The site to be covered on the CHY-type domain-containing protein is made almost entirely of loops, where hydrophobic side chains lie among charged and polar groups. A binder has to bury the greasy patches without stranding their polar neighbours away from water. Here the binder is a helical minibinder of 63 residues.

Target sequence: MTAWENAGHQVALRGVRMDAHTRCAHYHSLIDVIALKHHCCGIYYPCHLCHGELAGHEAMPWPADKFDEPAVLCGVCSTQLSPAQYLEADSCPNCQALFNPGCKAHRHLYFEADSGS

Starting binder: SPERRAYNQMMNLLRLMKQQGYFDNPNRTFEDFAETLRELLGGHPKYKLYLKAGPQAFKDFMQ

A model of the two together, with the target as the first chain:
Amino acid sequence: MTAWENAGHQVALRGVRMDAHTRCAHYHSLIDVIALKHHCCGIYYPCHLCHGELAGHEAMPWPADKFDEPAVLCGVCSTQLSPAQYLEADSCPNCQALFNPGCKAHRHLYFEADSGS
Amino acid sequence: SPERRAYNQMMNLLRLMKQQGYFDNPNRTFEDFAETLRELLGGHPKYKLYLKAGPQAFKDFMQ
């Protein structure tokens, strides 16, 4: 009946060897607990590499003019955050799960960089 | 309060570690936890705050 249920989350979510907290084969530290919505398809993936392996099309960074829309999933509690909320947060506002700060070092893979002009 | 939030974040981290089997070894000490914290979060801007909150969070979690 449910069109999409993955790792217990109620969103369209895919990942390679993904666990219940959306860790994946590429990033599986204890604090790799987010998934990111890819604007090209509307599906959450734990990382860019998961999208590359599963999606069958090129990724599109999340548009800067949509940074107030939900596009980041906390894999621990299923709360969704906007990119604007996520980039300002060190942890989930609902469950306090820490987010890996290293994921923000790769923000250019997930989020359009046009905020500076 | 930043201290209370850091404590809650450490409690959440400890719960995640338990889920992953970290405490299947019953002899885990705070020093073991602190080493893990340094490996995961040593470059984090709030690392000193997390390390400061760690002893009480670990003590409370192990009760």

Every structure described, and every gain, loss or tie, is a computational estimate rather than a measurement.

In the starting model, binder helix 1 runs from target S91 and L98, past C95 and V76, to H21 and L30. Helix 2 rests on target L30 and I31, while the following loop and helix 3 reach target P101, D90 and L98. All mutations are in the binder, and each candidate is built from and compared with the baseline, the best design so far.

## Candidate 1

Q: Is binding to the target enhanced by L13->T with L41->F?

A: No, predicted binding is diminished. Binder L13 on helix 1 grazes target I31, and L41 on helix 2 sits against the same residue. The variant has no reliable pose, so its contacts are unknown. Threonine adds polarity and phenylalanine adds bulk near an aliphatic surface, and either could be responsible.

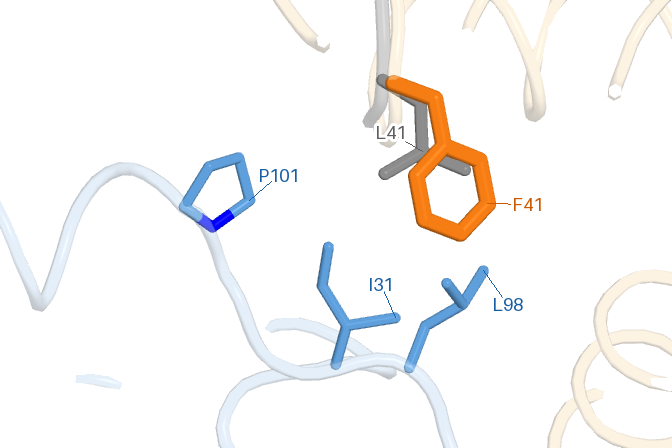
L41->F overlaid on the baseline pose, with the old side chain gray, the new one orange, and target I31, L98 and P101 blue. Only one of the repeated predictions is pictured each time, with dashes for its possible hydrogen bonds; some don't hold up in repeat predictions, and the text doesn't count them.

## Candidate 2

Q: If a variant with R5->H and L40->R were made, would it lose grip on the target?

A: Yes, its grip is expected to loosen. Binder R5 on helix 1 only brushes target Q96, whereas L40 on helix 2 covers target L30 and I31. No dependable complex emerges. A charge against that hydrophobic pair is the likelier problem, though the two mutations are not separated.

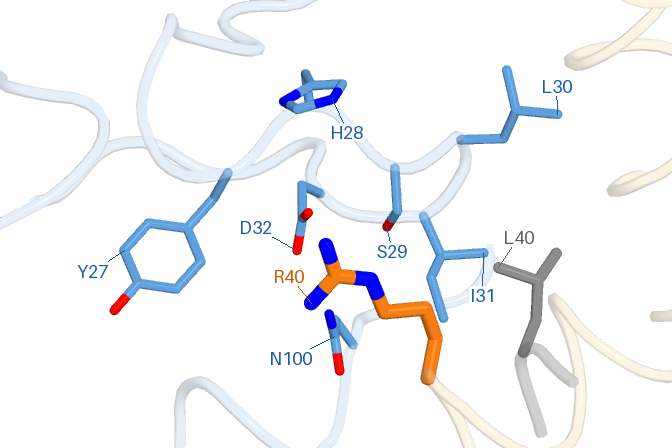
L40->R beside the target stretch from Y27 to D32, including L30 and I31.

## Candidate 3

Q: Suppose someone swapped in K46->Y. Would that be an upgrade for binding?

A: No, a predicted downgrade. K46, in a binder loop, forms a salt bridge with target D90. Tyrosine cannot supply the positive charge, which plausibly explains the loss, although the variant's placement is uncertain.

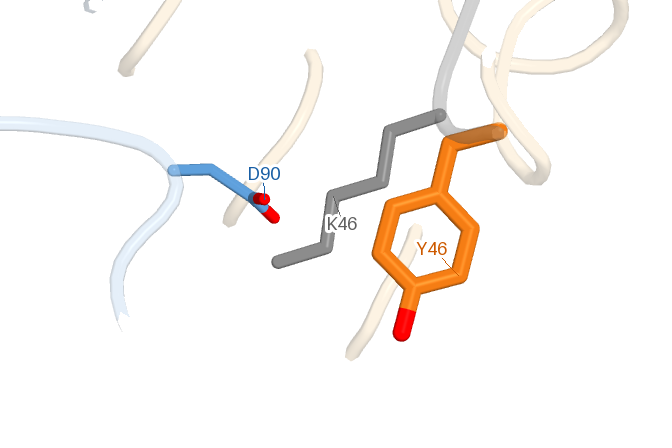
K46->Y with target D90.

## Candidate 4

Q: Would the L16->K variant bind the target better or worse than the baseline?

A: Worse, by prediction. Binder L16 on helix 1 lies against target V76, a simple hydrophobic match. Lysine yields no trustworthy pose, and its charged tip probably suits this spot poorly.

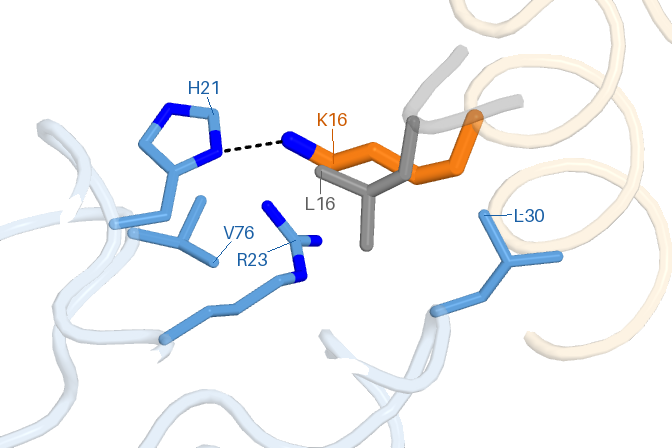
L16->K among target H21, R23, L30 and V76.

## Candidate 5

Q: Is N12->Y an upgrade?

A: No, it is computed to be more of a sidegrade, and N12 stays. On binder helix 1, N12 hydrogen-bonds to the backbone of target C95 and touches Q96 and A97. Tyrosine gives up the bond and lies on target A97 and L98. Binder Q9 also loses its hold on target S91, and binder L16 leaves target V76. The ring's new packing may roughly repay these losses.

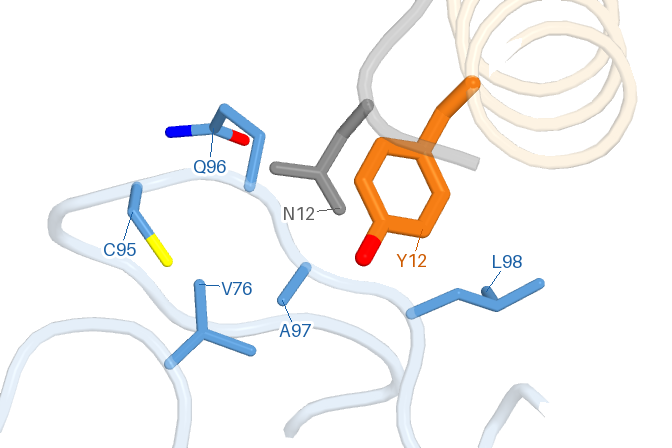
N12->Y with target V76 and C95 through L98.

## Candidate 6

Q: Is Q20->D with L40->W deleterious to binding?

A: No, the pair is predicted to be neutral, and neither is carried forward. On helix 1, binder position 20 trades contact with target L30 for a salt bridge to target R23. Binder position 40 leaves target L30 and I31 for S29. An electrostatic gain may be balancing a loss of hydrophobic cover.

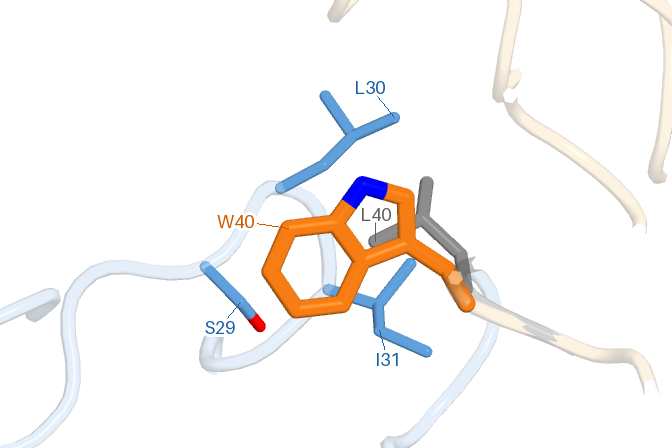
L40->W with target S29, L30 and I31.

## Candidate 7

Q: Is binding enhanced by Q19->S together with L40->I?

A: No, it is diminished in the prediction, with no settled pose. Binder Q19 on helix 1 hydrogen-bonds to target H21, and serine may be too short to reach. Isoleucine keeps binder position 40 hydrophobic but branches closer to the backbone, which could spoil the fit on target L30 and I31. Neither can be blamed alone.

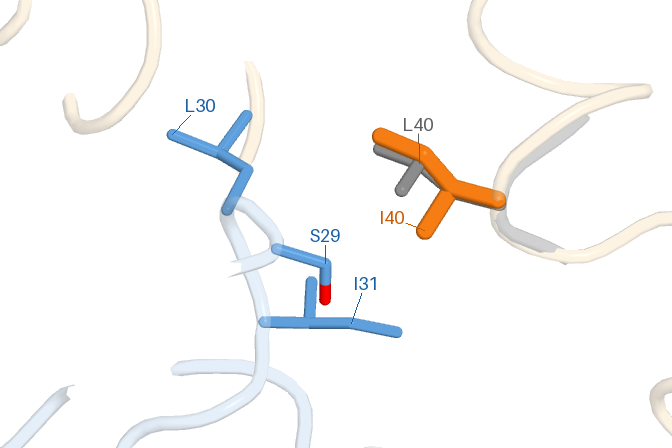
L40->I beside target S29, L30 and I31.

## Candidate 8

Q: Would a variant carrying Q9->A and N12->R lose grip on the target?

A: Yes, its modelled grip loosens. Binder Q9 on helix 1 hydrogen-bonds to target D90 and S91 and leans on S91 and L98. Alanine cannot make those bonds, and arginine may be too long to replace binder N12 at the target C95 backbone. The variant cannot be placed reliably, and either change could matter.

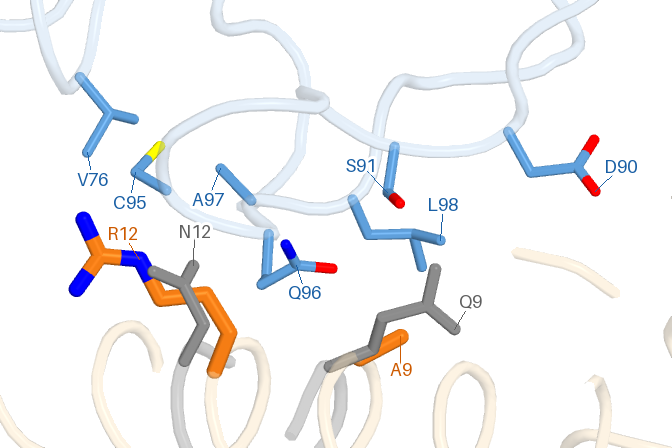
Q9->A and N12->R with target D90, S91 and C95 through L98.

## Candidate 9

Q: Suppose L13->A were swapped in. Would that be an upgrade for binding?

A: No, a computed downgrade, without a convincing pose. Binder L13 hardly reaches target I31, so its contacts do not explain the result. Leucine may instead support the binder's own fold, which would also fit the decline of the threonine-bearing candidate 1.

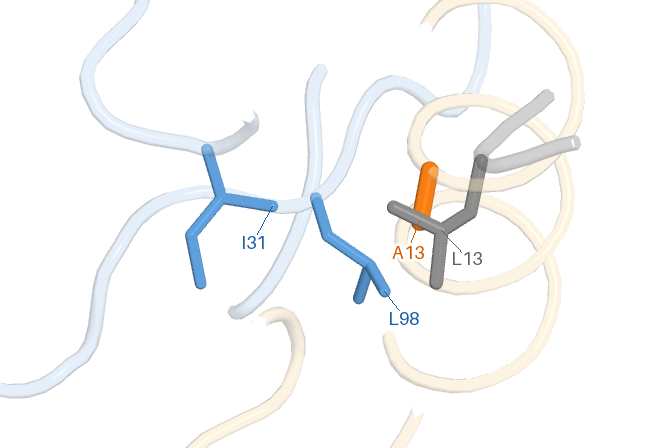
L13->A overlaid on the baseline pose, near target I31 and L98.

## Candidate 10

Q: Would L40->W on its own bind better or worse than the baseline?

A: It is predicted to bind worse. Leucine's fit on target L30 and I31 gives way to an uncertain pose. Candidate 6 carries the same tryptophan and breaks even, so Q20->D appears to compensate there, perhaps through its bridge to target R23. Whether Q20->D helps alongside leucine is untested.

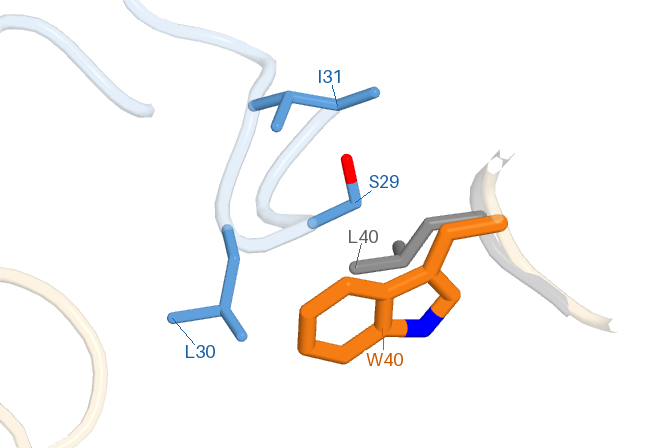
L40->W overlaid on the baseline pose, with target S29, L30 and I31.

## Candidate 11

Q: Is Q19->R an upgrade?

A: No, a downgrade in the modelling. Glutamine hydrogen-bonds to target H21, while the arginine variant finds no dependable arrangement. Its length or its positive charge may be unwelcome beside a target loop carrying H21 and R23.

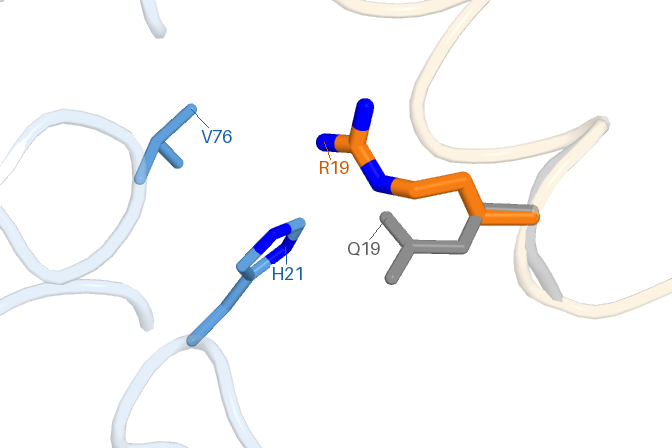
Q19->R overlaid on the baseline pose, with target H21 and V76.

## Candidate 12

Q: Is L40->F deleterious to binding?

A: Yes, it is predicted to be deleterious, and its pose is unresolved. Phenylalanine is hydrophobic too, but flat and rigid. Taken with the tryptophan and isoleucine variants, this suggests that target L30 and I31 select for leucine's shape as well as its greasiness.

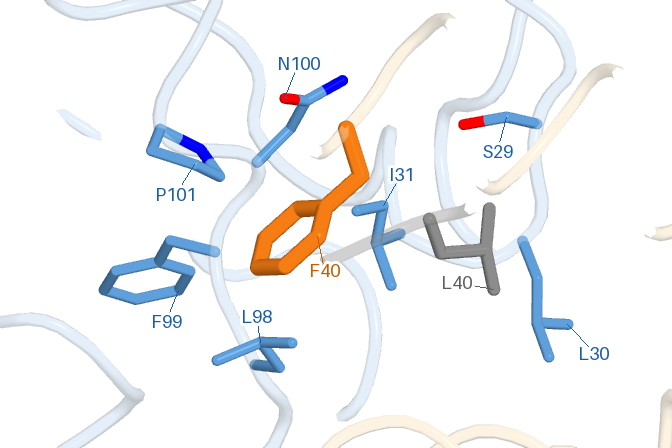
L40->F with target S29 through I31 and L98 through P101.

## Candidate 13

Q: Is binding enhanced by combining Q9->A and L40->K?

A: No, computed binding is diminished, and no firm pose results. Alanine removes the amide that bonds to target D90 and S91, while lysine puts a charge where leucine covers target L30 and I31. Both are plausible costs, but neither mutation is tested alone.

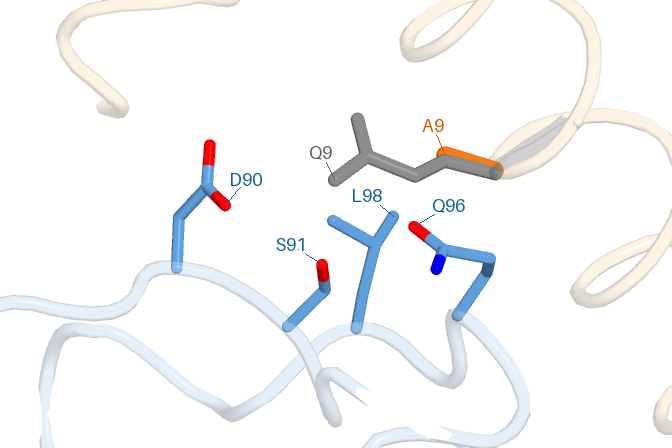
Q9->A overlaid on the baseline pose, with target D90, S91, Q96 and L98.

## Candidate 14

Q: If the Q19->E variant were made, would it lose grip on the target?

A: No, its grip is predicted to tighten, and it becomes the baseline. Glutamine's hydrogen bond to target H21 fades to a glancing touch with glutamate, so direct contacts do not explain the gain. A negative charge may suit the surroundings of target H21 and R23. That reading fits the decline with arginine, and is compatible with that of the serine-bearing pair.

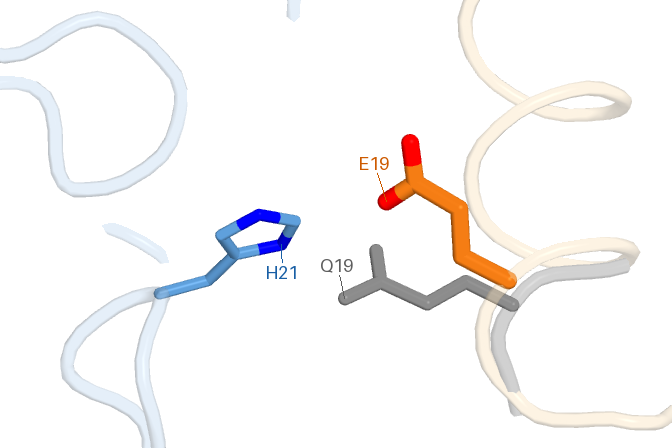
Q19->E with target H21.

## Candidate 15

Q: Suppose someone added Y50->W to the E19 baseline. Would that be an upgrade for binding?

A: Yes, a large predicted upgrade, and it is carried forward. On binder helix 3, tyrosine hydrogen-bonds to target D90 and rests on target L98. Tryptophan keeps only the L98 contact, but its neighbours adjust. At target D90, binder H44 gains a hydrogen bond, binder K46 adds packing, and binder Q9 loses its bond. Binder L41 also reaches target P101. The larger ring seems to help by changing how this whole region seats.

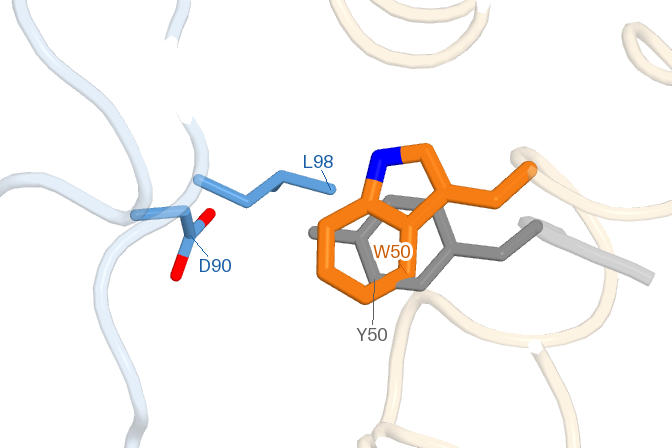
Y50->W with target D90 and L98.

## Candidate 16

Q: Would the H44->S variant bind better or worse than the baseline carrying E19 and W50?

A: Worse, according to the prediction, so H44 stays. This binder loop histidine bonds to target D90 and lies against target P101, whereas serine makes no lasting contact. Binder Q9 regains its bond to target D90, evidently without making up the difference. Serine probably lacks both the reach and the ring surface.

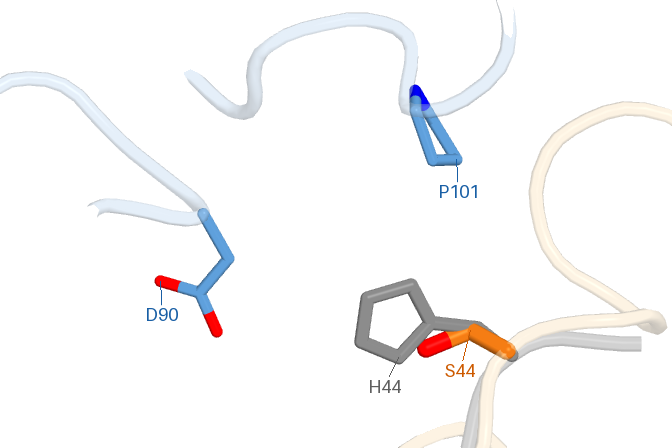
H44->S with target D90 and P101.

## Candidate 17

Q: Is N12->T with P55->R an upgrade?

A: Yes, a predicted upgrade, and both are kept. Binder T12 preserves asparagine's bond to the target C95 backbone and its contacts with Q96 and A97. Position 55 on binder helix 3 has no persistent target contact as either residue. Binder W50 gains packing on target D90, while binder L41 leaves target I31 and binder H44 loses its bond to D90. These shifts give no clear explanation. Removing a proline might steady helix 3, or threonine might fit more snugly, but the credit cannot be divided.

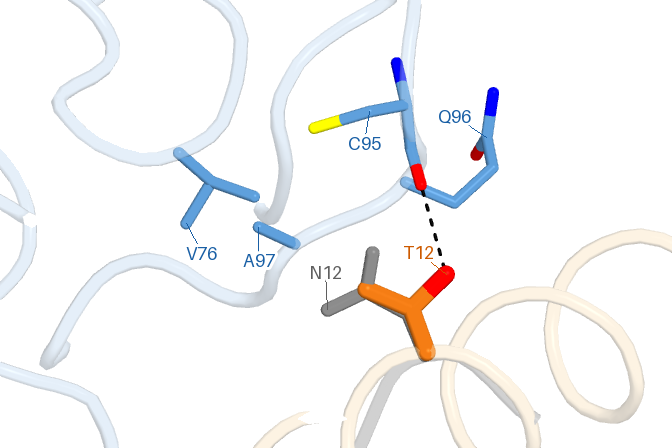
N12->T with target V76, C95, Q96 and A97.

## What this target wants

The best design overall is candidate 17, which carries N12->T, Q19->E, Y50->W and P55->R. It is predicted to bind far better than the start, and its interface is modelled with confidence.

Final binder: SPERRAYNQMMTLLRLMKEQGYFDNPNRTFEDFAETLRELLGGHPKYKLWLKAGRQAFKDFMQ

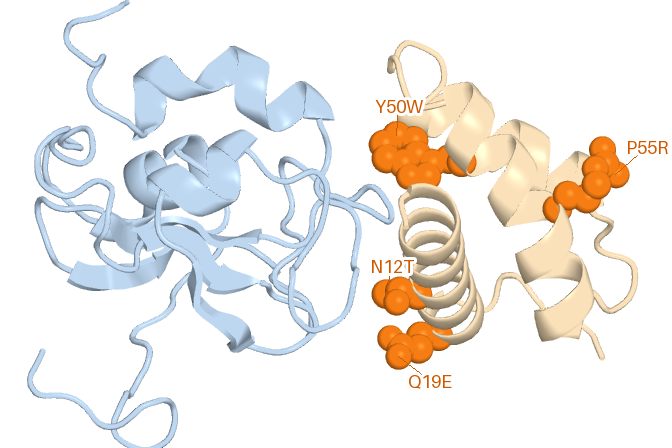
The whole final complex, with the target pale blue, the binder pale orange, and side chains that differ from the start as orange spheres.

The predictions favor aliphatic cover for the target's hydrophobic loop residues: binder L16 on target V76, and binder L40 on target L30 and I31, with binder M17 and Q20 also meeting L30. No candidate that replaces L40 improves on its baseline. Binder L13 is worth keeping despite its marginal contact.

Around target D90, L98 and P101, they favor rings and a positive charge. Binder W50 lies on D90 and L98, binder K46 supplies the salt bridge to D90, and binder H44 and L41 cover P101. Individual hydrogen bonds to D90 appear negotiable, since the design improves even as they disappear.

Along helix 1, they favor polar side chains matched to their partners. Binder Q9 bonds to target S91, and a compact residue such as binder T12 bonds to the target C95 backbone. Binder position 19 does best as glutamate, which in the final model does hydrogen-bond to target H21.

The predictions argue against positive charge at binder positions 16 and 19, and probably at 40. They also disfavor an aromatic ring at 40 without a compensating change, small side chains at 13 and 44, and giving up the charge at 46.